User: What does the starting design look like, and how does it sit on its target?

Target, a Caldicellulosiruptor plasmid replication protein RepL domain-containing protein: MKKIGYKKMVDPETGEVQTFILIGHDFEDTDFVKLPFISIKLIMEDKDLAKSAMRILSYIVQHKISFNNYTFALSYEYDIKGNIDMSKKQYHLAIKKLIEKDLLIKIGRGRFMLNPRRIRYGRADQLRKFESEYDKIKKTEKGKGDKEC

Starting 71-residue minibinder: MSAEELRKKIAIALDKIEEAMEKGDDKKAVKELKKLLDLLEELLESDEIDKDFLKFIINGVKEMIDEIKNQ

Predicted structure:
């Protein structure tokens, strides 16, 4: 029998303890996604995020990430059109909201990284590597903005 | 209750659950988890959220309750 439960995590940067639930793609599968309570709260704060952005997030989790890769290409034309009932305008608004809530970050033209602290899939050591990569991207964007003002 | 009110109450319930777990108060944690479950089930009846993902969250909460009660 497959167990789904909760665990506590300590954020290495803040020391904050986080509670999460385990969710499965298939209950007969050993693959689990850890969904921290903070992620559920972020999703619930905004009606548009709770509906349209959740569809995109679910698609990303199902089709774009793996144990070894949290970066991916994503576009309306190739991923959303014909697969998810959503206009191009709704898609871009949903992406903007995912970025605003720090669930997603843009890393290039049509390329993104999922925040490994918010949706956790894979081994702890690999997730720590993804967390470091995500943090570097965030610092680079903030440093550029500061220098270019 | 409106979906907006449900979403706000869900956030409050999550905070109370985390508080109970920090204190090691499993009985309060289960009580608040059951309240959260009721709110999520009511939200599921609304047209304003992705039902498939919400069902995953509901199942995760149910399993969390069972895990705590069976320790």
């Amino acid at each position: 029998m497959k167990k789904i439960g909760y665990k506590k995590m300590v954020d290495p940067e803040t020391g904050e303890v986080q509670t999460f639930i385990l969710i499965g793609h298939d209950f007969e599968d050993t693959d689990f996604v850890k969904l921290p309570f903070i992620s559920i709260k972020l999703i619930m704060e905004d009606k548009d995020l709770a509906k349209s952005a959740m569809r995109i997030l679910s698609y990303i989790v199902q089709h774009k990430i793996s144990f070894n890769n949290y970066t991916f290409a994503l576009s309306y034309e190739y991923d959303i059109k014909g697969n998810i009932d959503m206009s191009k305008k709704q898609y871009h608004l949903a992406i903007k909201k995912l970025i605003e809530k720090d669930l997603l970050i843009k890393i290039g033209r049509g390329r993104f990284m999922l925040n490994p602290r918010r949706i956790r899939y894979g081994r702890a050591d690999q997730l720590r590597k993804f967390e470091s990569e995500y943090d570097k991207i965030k610092k680079t964007e903030k440093g550029k903005g500061d220098k270019e003002c | 209750m409106s979906a907006e009110e449900l979403r706000k109450k869900i956030a409050i319930a999550l905070d109370k659950i985390e508080e109970a777990m920090e204190k090691g108060d499993d009985k309060k944690a289960v009580k608040e988890l059951k309240k959260l479950l009721d709110l999520l089930e009511e939200l599921l009846e609304s047209d304003e959220i992705d039902k498939d993902f919400l069902k995953f969250i509901i199942n995760g909460v149910k399993e969390m309750i069972d895990e705590i009660k069976n320790q």

Advisor: The binder has three helices. Helix 1 lies against target F37, K41 and M44, the loop before helix 3 meets target A50 and K51, and helix 3 covers target I21, I23 and L35. Every structure and effect on binding here comes from computation, not experiment.

User: Is I17→V + M64→H worth synthesizing for tighter binding?

Advisor: No, it is predicted to bind worse than the baseline, the best design so far. V17 in helix 1 still touches target F37, but H64 in helix 3 loses that ring and keeps only target Y6. Thinner nonpolar cover may be the cost.

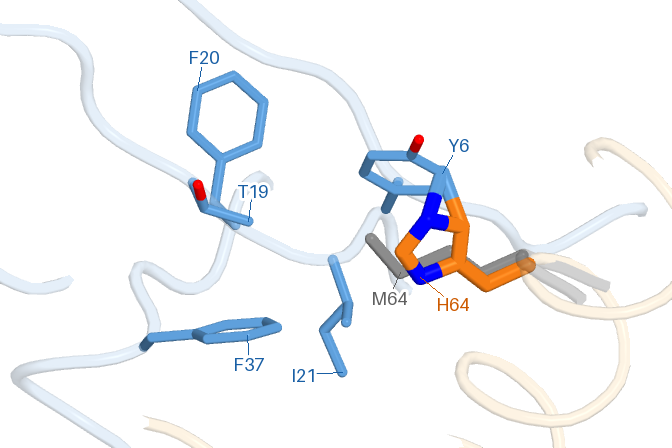
M64→H near target Y6 and F37, with the old side chain gray, the new one orange and target residues blue. Throughout, dashed lines are the polar contacts of just the one model drawn; some don't hold up in repeat predictions, and the text doesn't count them.

User: Is binding better after R7→M + I10→H + M21→Q, or not?

Advisor: Not. It's predicted to be far worse. Among these helix 1 swaps, M7 loses arginine's hydrogen bond to the target M44 backbone, and H10 puts a polar ring against that methionine. Q21 gains hydrogen bonds to target Y6 and T19, apparently too little compensation.

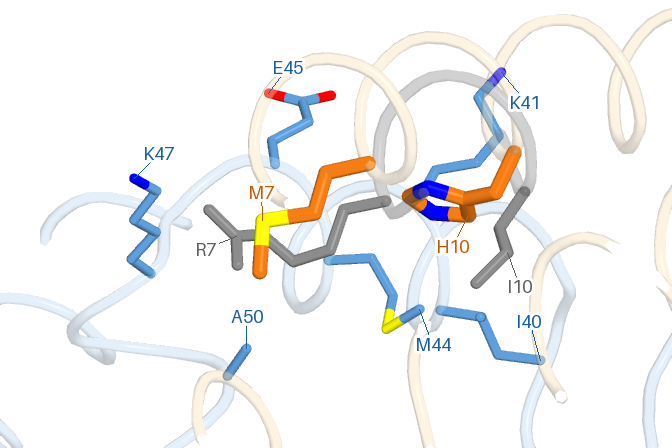
R7→M and I10→H beside target M44 and K47.

User: Is binding impaired by E18→N + F53→V?

Advisor: Yes, severely, and the prediction offers no reliable pose. In the baseline, helix 1's E18 forms a salt bridge with target K41, while helix 3's F53 rests on target I23, L35 and M54. Losing either the charge or the ring could matter.

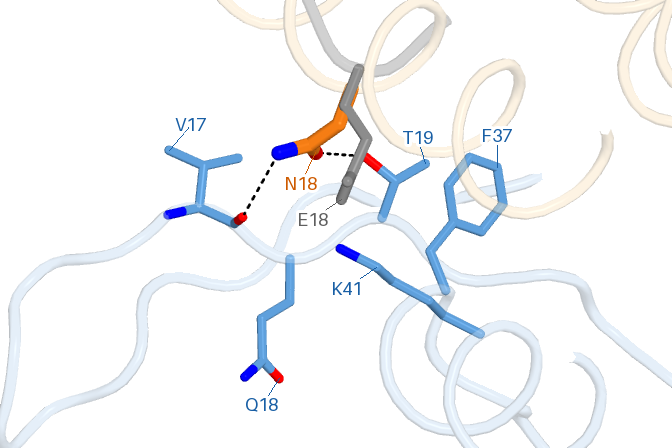
E18→N near target T19, F37 and K41.

User: Is complex formation favoured or disfavoured by E18→I + I49→W?

Advisor: Strongly disfavoured in the model, which cannot place the binder with confidence. Isoleucine cannot pair with target K41, and tryptophan may be too bulky where loop residue I49 meets target M44 and A50.

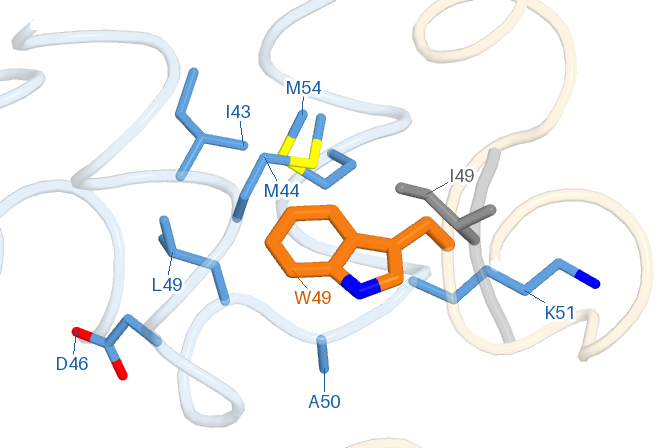
I49→W among target M44, A50 and M54.

User: Would E48→M + E67→V be worth making?

Advisor: No, expect weaker binding. M48 in the loop gives up a faint touch on target K51, while V67 in helix 3 gains target G5 and Y6. Binder E18's salt bridge and some packing by I49 and F53 disappear, which may outweigh that gain.

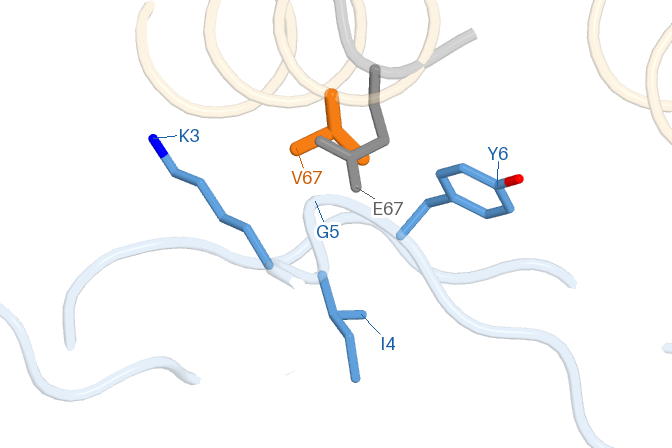
E67→V beside target I4, G5 and Y6.

User: Does E63→R + E67→Y give better binding, or not?

Advisor: Better, yes, as predicted, so this becomes the baseline. Both helix 3 glutamates reach only target I4. R63 instead pairs with target D29, hydrogen-bonds to the L22 backbone and rests on F32, while Y67 covers target I4 and G5. Charge matching and added packing could both help.

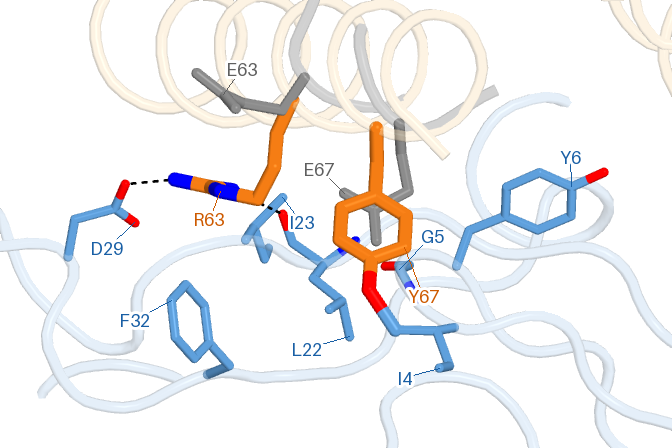
E63→R and E67→Y with target I4, G5, L22, D29 and F32.

User: Does L40→Y + I57→V impair binding?

Advisor: Yes, a large loss is predicted, with no trustworthy pose. L40 in helix 2 only grazes target M44, and tyrosine may crowd that spot. Valine shortens helix 3's I57, possibly leaving a gap against target I21 and L35.

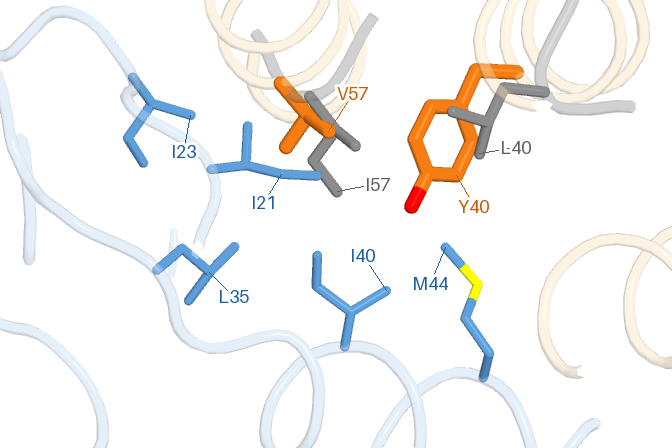
I57→V and L40→Y near target I21, L35 and M44.

User: Does R7→A + E22→D favour or disfavour the complex?

Advisor: It is heavily disfavoured, and the modelled placement is uncertain. In helix 1, R7 lies on target M44 and K47, whereas E22 just brushes target K8. Losing arginine's reach seems the likelier cause, though the swaps aren't separated.

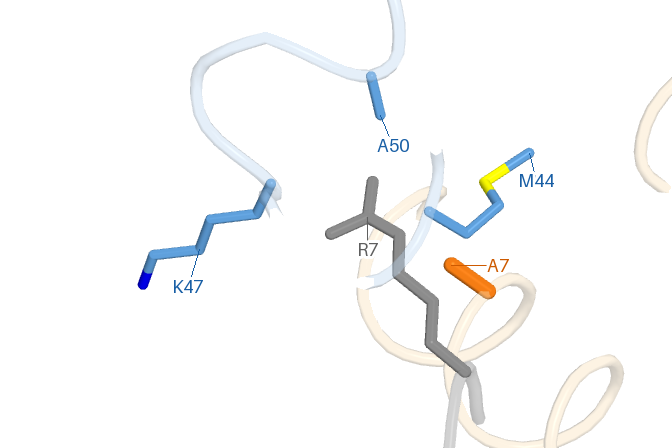
R7→A beside target M44, K47 and A50.

User: Is D26→E + Q71→M worth synthesizing?

Advisor: Probably not; predicted binding is about unchanged, and the baseline stays. Position 26 in helix 2 has no lasting target contact either way, and the terminal swap loses only a light touch on target K3 and I4.

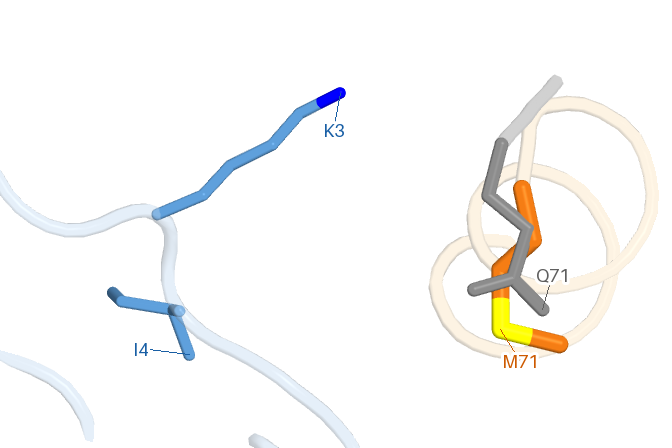
Q71→M near target K3 and I4.

User: Is binding better after E18→S + L43→A + I57→N, or not?

Advisor: Not. It's computed to be much worse, without a dependable pose. The swaps remove the charge facing target K41, trim helix 2 against target M44, and put a polar amide by nonpolar target I21 and L35. Any could contribute.

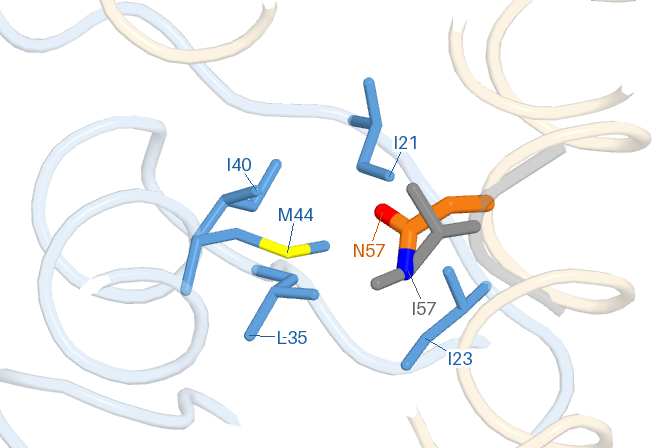
I57→N, laid onto the earlier design's pose, near target I21 and L35.

User: Is binding impaired by D52→E + F56→M?

Advisor: Not at all; it's predicted to improve, and both helix 3 swaps carry forward. E52 leaves target F27 and skims S58 and Q62. M56 keeps target I23 but drops D26, F27 and Q62. Binder F53 gains target L57, so the helix may settle better, though the contacts don't clearly explain the improvement.

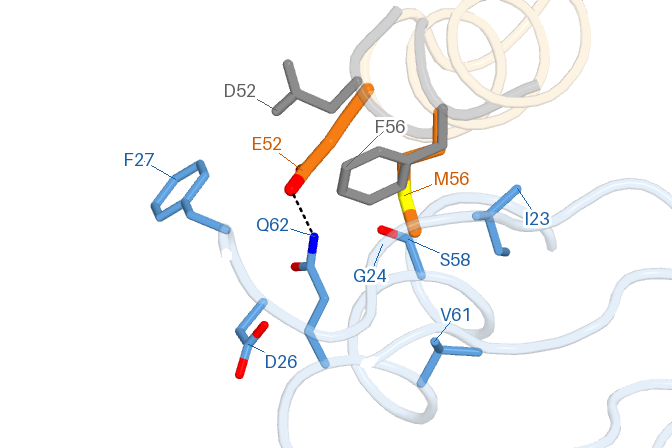
F56→M and D52→E near target I23, F27, S58 and Q62.

User: Is complex formation favoured or disfavoured by E48→N + Y67→F?

Advisor: Neither, by prediction, so the baseline stands. Either ring at 67 lies on target Y6, suggesting the hydroxyl is dispensable. Position 48 stays peripheral, although neighbouring loop contacts with target A50 and K51 are lost.

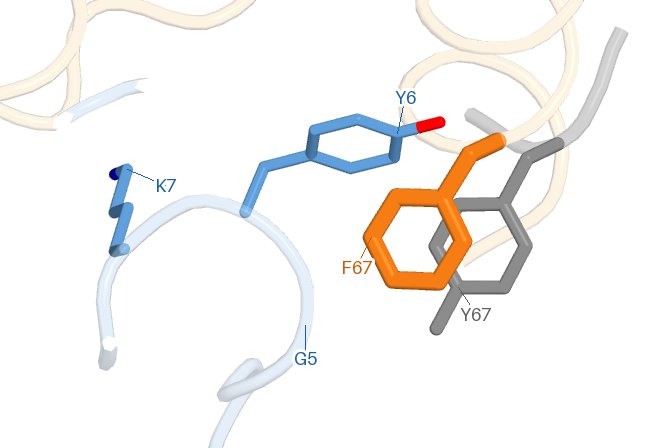
Y67→F beside target Y6.

User: Should I synthesize L14→A + I49→F + I57→M for tighter binding?

Advisor: Yes, it's likely worth it: predicted binding improves, making this the baseline. A14 in helix 1 keeps target F37 and I40 but releases K41. F49 adds target I43, and M57 extends to target I40 and M44. Binder R7 gains hydrogen bonds to the backbone of target I43, D46 and L49. Together the swaps plausibly give a closer nonpolar fit.

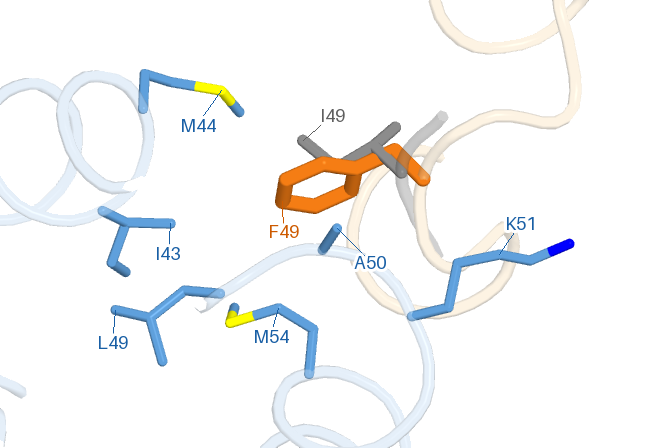
I49→F among target I43, M44, A50 and M54.

User: Does A11→I + D15→N + M64→F improve binding, or not?

Advisor: Not better; the prediction is about level, so none is kept. In helix 1, I11 adds target M44, and N15 trades a salt bridge to target K41 for a hydrogen bond. F64 adds target Y6 and T19. Binder R7 loses its three new hydrogen bonds, perhaps cancelling the extra packing.

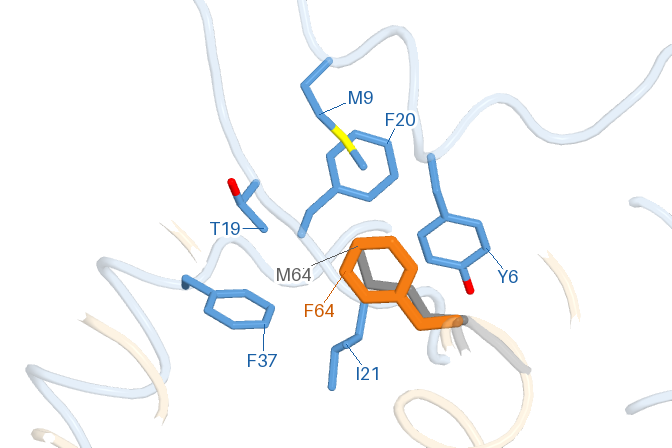
M64→F near target Y6, T19 and F37.

User: Does L36→F + F49→L impair binding?

Advisor: Yes, sharply, in the model. F36 in helix 2 gains packing on target F37 and I40, but L49 loses target I43 and A50, and binder R7 loses its bond to target L49. The smaller loop residue may underfill its site, or F36 may push the binder out of position.

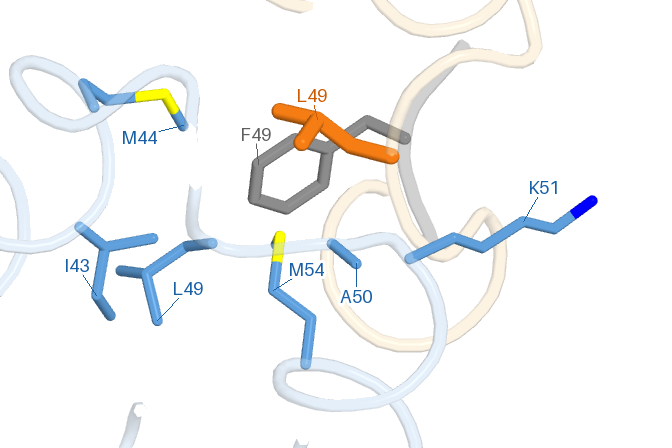
F49→L among target I43, M44, A50 and M54.

User: Does L43→E + M64→E favour or disfavour the complex?

Advisor: It's predicted to disfavour it, so neither is kept. E43 loses target M44. E64 leaves target F37 for G5 and Y6, hydrogen-bonding to the Y6 backbone. Charged groups probably suit these nonpolar patches poorly.

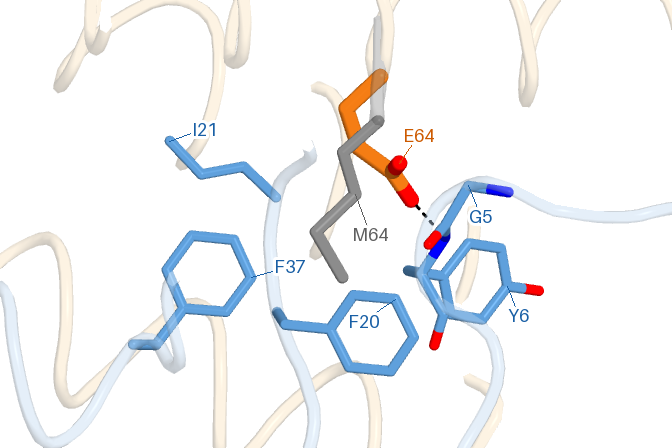
M64→E near target G5, Y6 and F37.

User: Which design is best overall?

Advisor: The one carrying L14→A + I49→F + D52→E + F56→M + I57→M + E63→R + E67→Y. It has a confidently modelled interface and is predicted to bind far better than the start.

Its sequence: MSAEELRKKIAIAADKIEEAMEKGDDKKAVKELKKLLDLLEELLESDEFDKEFLKMMINGVKRMIDYIKNQ

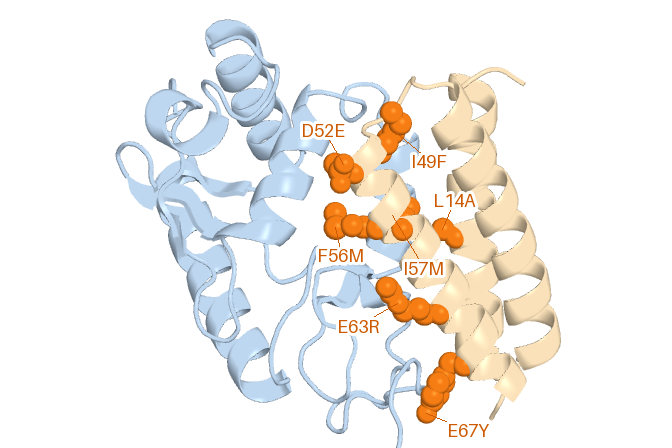
The whole final complex, target pale blue and binder pale orange, with side chains that differ from the start as orange spheres.

User: What does this target want from a binder?

Advisor: The predictions favour nonpolar cover around target F37, I40, I43, M44 and M54 and along its I21, I23 and L35 strands. On the binder, that means phenylalanine at 49 and 53, methionine at 56 and 57, and hydrophobic side chains at 10, 17, 43 and 64, with room for alanine at 14.

Around that patch, they favour binder R7 reaching the target backbone, acidic D15 and E18 near target K41, and the loop's D47 and D50 meeting target K51 and S58. R63 and an aromatic ring at 67 suit the edge, though R63 ends up on target F27 rather than paired with D29.

They argue against replacing R7 or E18, shrinking 49, 53 or 57, and putting polar groups at 10, 43, 57 or 64. Bulkier residues at 36 and 40, or tryptophan at 49, are also suspect. Because the swaps come in groups, each single-position preference remains an inference.